Designing a minibinder against an Archaeoglobaceae PIN-domain protein

The target is a putative nucleic acid-binding protein with a PIN domain, from Archaeoglobaceae.

Target sequence: MSRVLIDSSLLIEYFKGNPKAVEIFENLKTSPVALLINPIVFSEVSYLFLRYSTKKSRFDFTPEVVKSSKIETLFVLLNSFGILDLTKEIVILAENIMVKYGLLPNDALILATCKFYGIKYLISLDGDFKEPCVKEGIELIESAEKLKLIE

Starting binder: NEEDRARAEVRARYRIILQLNEAIRRERDPDRIDRLFDQLAEQYRLFFAAANKLPQAEQNQTRVEVLRAFRELLQSLARDANQ

Predicted starting complex, target first:
């Protein structure tokens, strides 16, 4: 069973209703792949969810807002994905990736997670992954059409 | 069999999730809304506990369906807050 790592950009754009992200998830409905995230993806999605909520509501970032039942529903949904651990080996890989490609730390940690666990597929709408994925032998899935490449 | 029982449970939990979404859309009291979201989170936990017993493709189908329901709920609440 093939495993794919999902980048924050896919989930964030999905919640915004971006047609590309929606189409990718619609095609994943019939795919037998294991859908994975890591703690960086959890952190980025959770943070942007809180920011999004406070722009249009009475919420701010008090402990009471963070304890909101809305964020807990998001946590359950994020935990429905498999969550891969970060290790010190992943940090060392990410340091090398940052130096080699100039990726920002969170993107480097996401790509390093793929390399450490031997995950061949990254689903992302972030173009910064294009060259690094090619050079590291990871297939960047940036469209529903490219889901056909998953073996 | 176990898969058939899990499928029935997934369906039952999904119906409750949709009922909770509708109750949240209609509710105006912030404290009641918070309690409804607590119930929603519990139903999602029970839903995924059952869905995890299904073949991987069915798990992905159920996951995407619930993600869509949650996105639509949040978008509906965001529109109401702007009025």
């Amino acid at each position: 069973m093939s495993r794919v790592l999902i980048d924050s950009s896919l989930l964030i754009e999905y919640f915004k209703g971006n047609p590309k992200a929606v189409e990718i998830f619609e095609n994943l409905k019939t795919s037998p792949v294991a859908l994975l995230i890591n703690p960086i993806v959890f952190s980025e999605v959770s943070y942007l969810f809180l920011r999004y909520s406070t722009k249009k509501s009475r919420f701010d970032f008090t402990p009471e807002v963070v304890k909101s039942s809305k964020i807990e529903t998001l946590f359950v949904l994020l935990n429905s994905f498999g969550i891969l651990d970060l290790t010190k080996e992943i940090v060392i890989l990410a340091e090398n990736i940052m130096v080699k490609y100039g990726l920002l730390p969170n993107d480097a940690l996401i790509l390093a997670t793929c390399k450490f666990y031997g995950i061949k597929y990254l689903i992302s709408l972030d173009g910064d992954f294009k060259e690094p994925c090619v050079k590291e032998g990871i297939e960047l899935i940036e469209s529903a059409e490219k889901l056909k490449l998953i073996e | 069999n176990e898969e058939d029982r899990a499928r029935a449970e997934v369906r039952a939990r999904y119906r409750i999730i949709l009922q909770l979404n509708e109750a949240i859309r209609r509710e105006r009291d912030p404290d009641r809304i918070d309690r409804l979201f607590d119930q929603l989170a519990e139903q999602y936990r029970l839903f995924f506990a059952a869905a995890n017993k299904l073949p991987q493709a069915e798990q992905n189908q159920t996951r995407v369906e619930v993600l869509r329901a949650f996105r639509e709920l949040l978008q509906s609440l965001a529109r109401d807050a702007n009025q």

All structures and binding effects here are computed, and only experiments could confirm them.

1. What does Ala57Tyr/Arg68Trp, in binder helix 3, do? It ranks worse than the starting design, which remains the template (the best design so far, on which each round builds). Tyr57 touches target Pro32 just as alanine does, and Trp68 adds packing on target Tyr14. Although new hydrogen bonds form elsewhere, binder Gln61 loses its backbone hydrogen bond and packing with target Lys29, which may outweigh the gains.

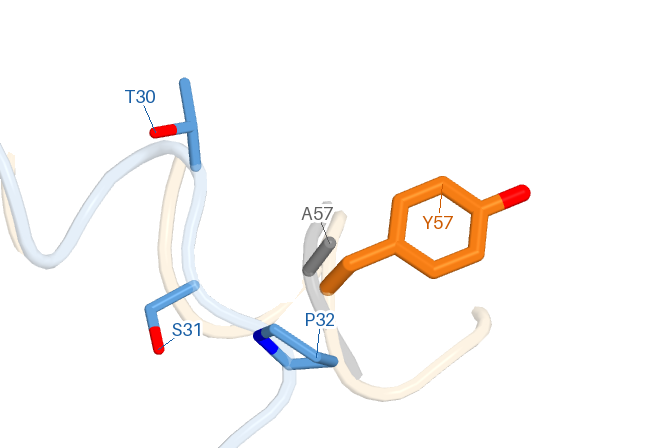
Ala57Tyr beside target Thr30, Ser31 and Pro32, with the old side chain gray, the new one orange and target residues blue. Dashes in these pictures mark polar contacts in a single prediction; a bond that most other predictions lack is treated as absent in the text.

2. How does Arg68Tyr/Arg71Leu, also in helix 3, fare? It is predicted to bind worse. Tyr68 lies against target Tyr14, Phe25 and Glu26, but the backbone hydrogen bond to Tyr14 disappears. The shorter Leu71 no longer reaches target Phe15, suggesting that arginine's long side chain is useful for packing.

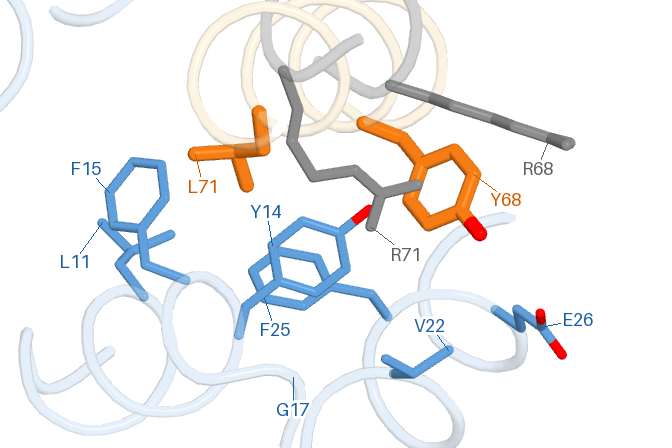
Arg68Tyr/Arg71Leu near target Tyr14, Phe15, Phe25 and Glu26.

3. What follows from Tyr44Ile/Asn82Tyr, in helices 2 and 3? The pair is predicted to be neutral and is not kept. Tyr44 touches target Thr73, Val76 and Leu77, whereas Ile44 reaches only Val76. Tyr82 gains packing and a hydrogen bond with target Lys55, so the two effects may cancel.

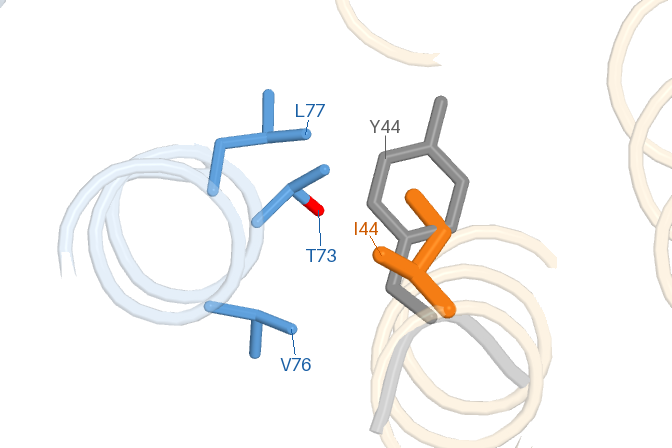
Tyr44Ile facing target Thr73, Val76 and Leu77.

4. What about Ala41Trp/Phe70Pro, in the same two helices? It ranks far worse, and the binder cannot be placed reliably. In the template, Ala41 touches target Glu72, and Phe70 sits among target Phe15, Phe49, Thr73 and Leu77. Proline removes that ring and probably distorts the helix, though the bulky tryptophan may share the blame.

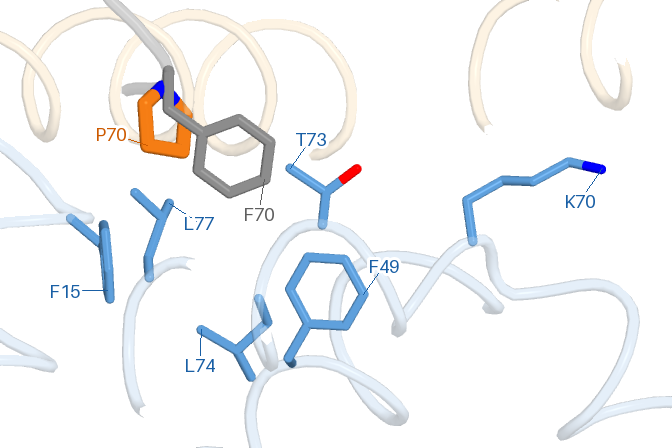
Phe70Pro with target Phe15, Phe49, Thr73 and Leu77.

5. What does Tyr44Leu do on its own? The modelled interface improves, and this design becomes the template. Leu44 gives up target Thr73 but keeps Val76 and Leu77, nonpolar helix residues that plausibly suit leucine better than a large ring. Binder Asn82 also gains a hydrogen bond to target Lys55.

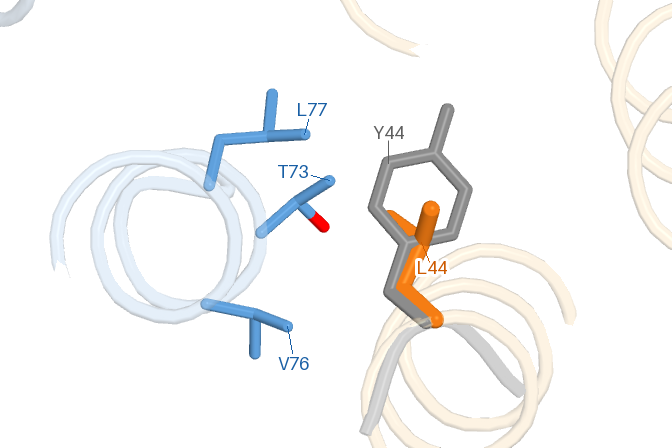
Tyr44Leu against target Thr73, Val76 and Leu77.

6. How does helix 2 respond to Phe37Glu? The mutation is predicted to diminish binding. Glu37 keeps phenylalanine's contact with target Lys70 and adds a salt bridge, but binder Asp34 loses its own bridge to that lysine, so the charge pair seems merely to move. The hydrogen bond from binder Asn82 to target Lys55 also goes.

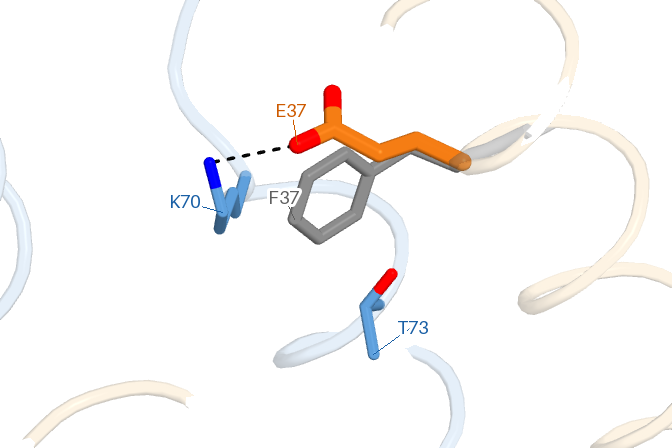
Phe37Glu beside target Lys70 and Thr73.

7. Where does Leu44Phe/Glu65Thr, in helices 2 and 3, rank? It ranks worse than the template. Phe44 regains target Thr73, while Thr65 gives up a salt bridge to target Lys29 and only grazes it. The ring may fit less well, as round 5 suggests, but this round cannot separate the two mutations.

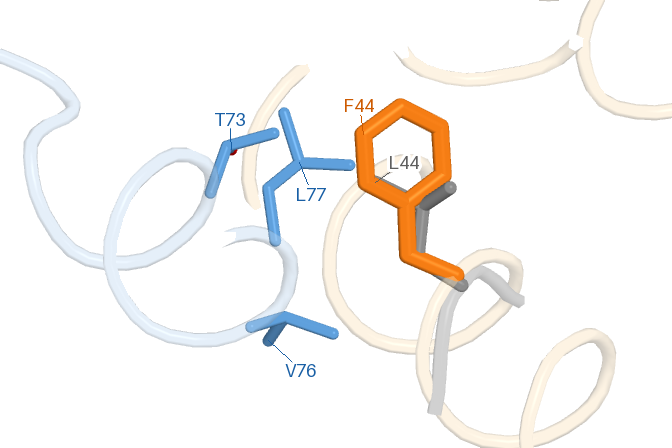
Leu44Phe facing target Thr73, Val76 and Leu77.

8. What is the effect of Ala41Val/Ala57Arg? It is predicted to be beneficial, and both mutations join the template. In helix 2, Val41 rests on target Glu72 and Thr73, where alanine makes little contact. In helix 3, Arg57 keeps target Pro32, adds Thr30 and Ser31, and hydrogen-bonds to the Thr30 backbone. Both larger side chains appear to fill unused space, and either could drive the gain.

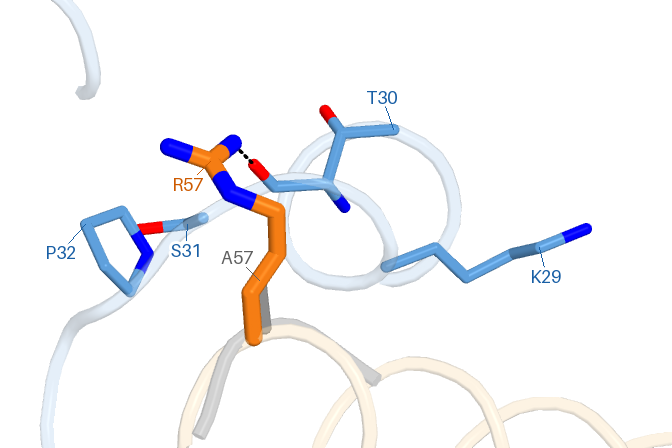
Ala57Arg along target Lys29, Thr30, Ser31 and Pro32.

9. What happens with Leu44Tyr/Phe48Ile, a turn apart in helix 2? The modelled interface deteriorates sharply. Tyr44 touches more target residues than leucine, but Ile48 loses phenylalanine's hold on target Val76 and Leu77, keeping only Ser80. Binder Arg63 also loses a hydrogen bond to that serine. Thinner packing at position 48 probably compounds the return of a ring at 44.

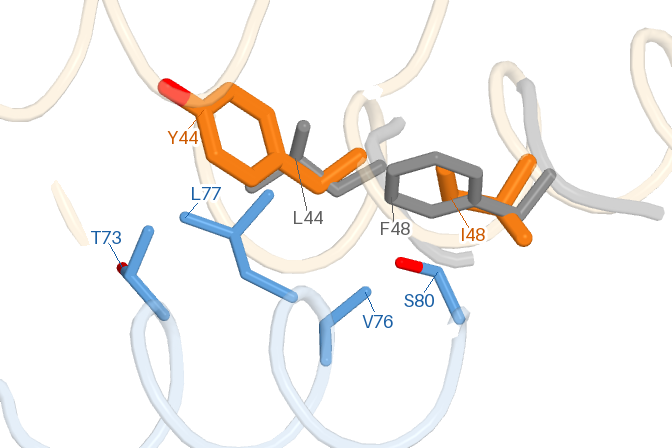
Leu44Tyr/Phe48Ile opposite target Thr73, Val76, Leu77 and Ser80.

10. How does Leu44Gln/Val64Pro compare? It is predicted to bind far worse, and the binder docks differently. Gln44 leaves target Val76 and hydrogen-bonds to the backbone of target Leu35 and Ser80. Pro64 loses valine's contacts with target Phe25 and Lys29. Proline within helix 3 and a polar group at a nonpolar site are both plausible causes.

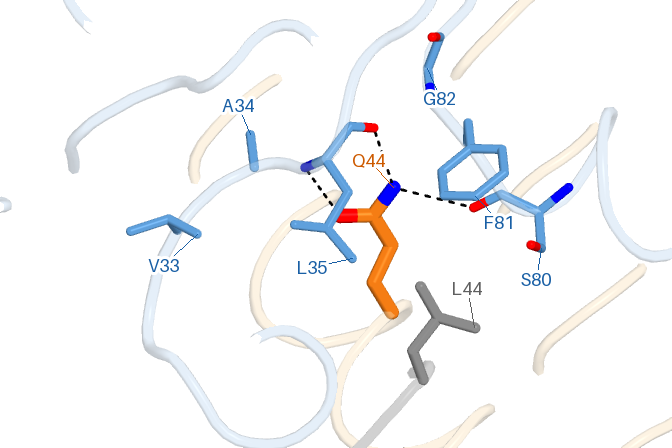
Leu44Gln near target Leu35 and Ser80, with the old binder laid onto the new pose.

11. What comes of Arg63Ile/Leu67Phe, in helix 3? The pair is predicted to boost binding and is carried forward. Ile63 gives up arginine's hydrogen bonds to target Ser80 but packs against Ser80 and Phe81. Phe67 keeps target Tyr14, Phe25 and Leu77 and adds Phe15 and Phe81. Filling this aromatic patch may more than repay the lost bonds, though neither mutation is tested alone.

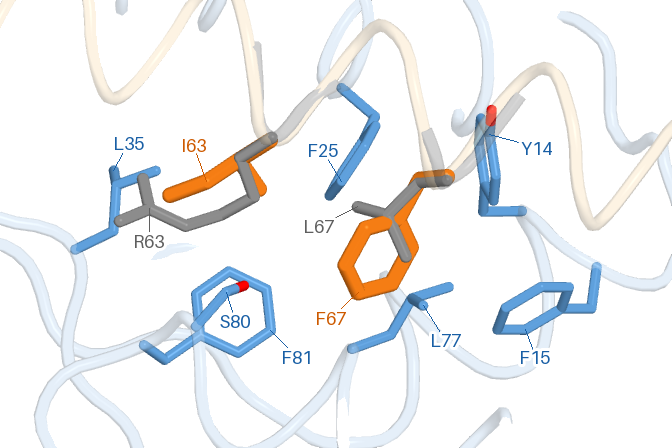
Arg63Ile/Leu67Phe among target Tyr14, Phe15, Phe25, Ser80 and Phe81.

12. What does Phe70Tyr/Leu73Phe do further along helix 3? It ranks about the same, so the template stands. Tyr70 hydrogen-bonds to target Thr73 and the backbone of target Leu74 but loses target Phe49, perhaps an even trade. Binder position 73 makes no lasting contact with either side chain.

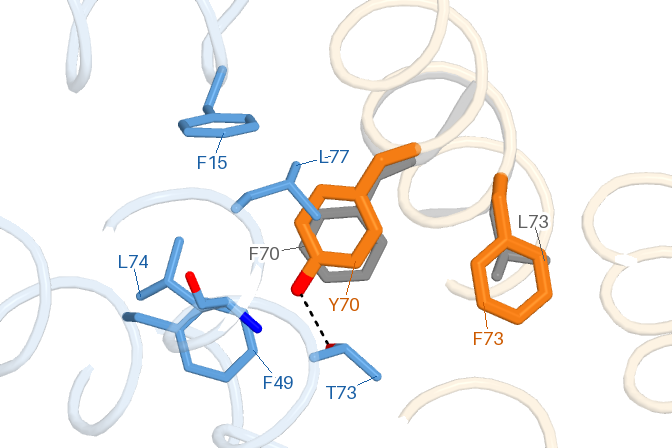
Phe70Tyr/Leu73Phe with target Phe15, Phe49, Thr73 and Leu74.

13. And Phe70Tyr alone? It is predicted to be neutral. The ring still meets target Phe15, Thr73, Leu74 and Leu77 and again loses Phe49, this time without the hydrogen bonds. Those bonds therefore seem to matter little, and the shared aromatic packing may explain the tie.

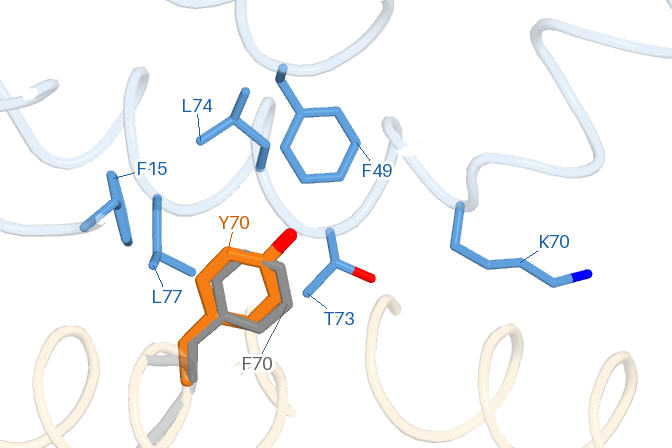
Phe70Tyr among target Phe15, Phe49, Thr73, Leu74 and Leu77.

14. Does Glu65Asn, in helix 3, make a difference? Predicted binding is essentially unchanged. Glu65 has no stable target contact in this template, and Asn65 only brushes target Lys29, so little appears to be at stake.

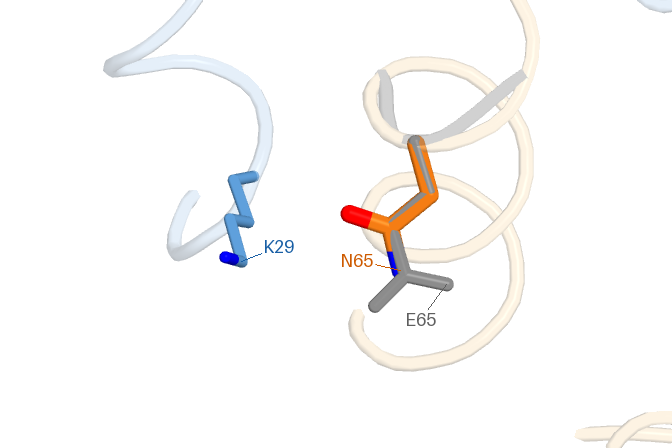
Glu65Asn near target Lys29.

15. How does Phe37Asp/Asn60Ile, in helices 2 and 3, turn out? It ranks about level with the template and is not adopted. Asp37 takes the salt bridge to target Lys70 from binder Asp34. Ile60 exchanges hydrogen bonds to the backbone of target Ser31 and Val33 for packing on target Met1 and Leu28. New contacts elsewhere, including binder Arg71 on target Val22, may offset the losses.

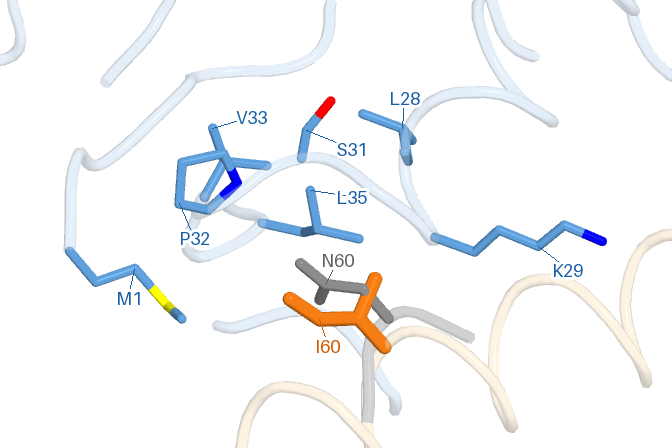
Asn60Ile near target Met1, Leu28, Ser31 and Val33.

16. What results from Phe37Tyr/Phe70Tyr? The pair is predicted to be neutral, leaving the template in place. Tyr37 leans on target Lys70 as phenylalanine does, and Tyr70 repeats its contacts from round 13. Neither hydroxyl finds a hydrogen-bond partner on the target, which may be why nothing is gained.

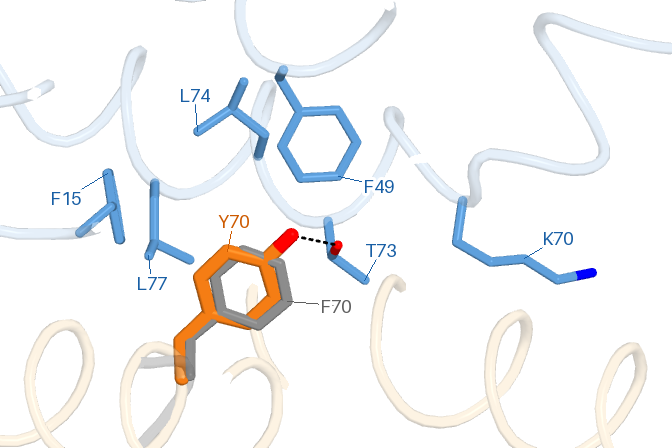
Phe70Tyr with target Phe15, Phe49, Lys70 and Leu77.

The best design is that of round 11, carrying Ala41Val/Tyr44Leu/Ala57Arg/Arg63Ile/Leu67Phe. It ranks far better than the start, and its interface is predicted with confidence.

Final binder: NEEDRARAEVRARYRIILQLNEAIRRERDPDRIDRLFDQLVEQLRLFFAAANKLPQREQNQTIVEVFRAFRELLQSLARDANQ

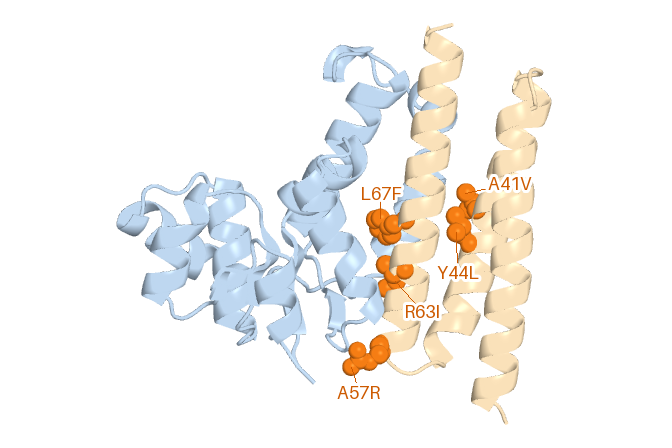
The final complex, with the target pale blue, the binder pale orange and side chains that differ from the start as orange spheres.

The predictions favor a largely nonpolar face built from two binder helices. On helix 3, aromatic rings at 67 and 70 cover the target patch around Phe15, Phe25 and Leu77, with phenylalanine or tyrosine serving at 70. Binder Ile63 and Val64 extend this packing. At the edges, binder Arg57 and Asn60 hydrogen-bond to the target backbone, although isoleucine at 60 is tolerated in one pairing, and binder Arg68 and Arg71 meet target Tyr14.

On helix 2, the favored set is valine at 41, leucine at 44 and phenylalanine at 48, along the target helix from Glu72 to Ser80. A ring at binder position 37 suits target Lys70, which binder Asp34 already pairs with. Of the retained mutations, only Tyr44Leu is supported in isolation.

The predictions argue against a ring at 44 and glutamate at 37 and, from paired mutations only, against shrinking Phe48, replacing Arg68 or putting proline in helix 3. An added hydrogen bond or salt bridge is not by itself a sign of better predicted binding.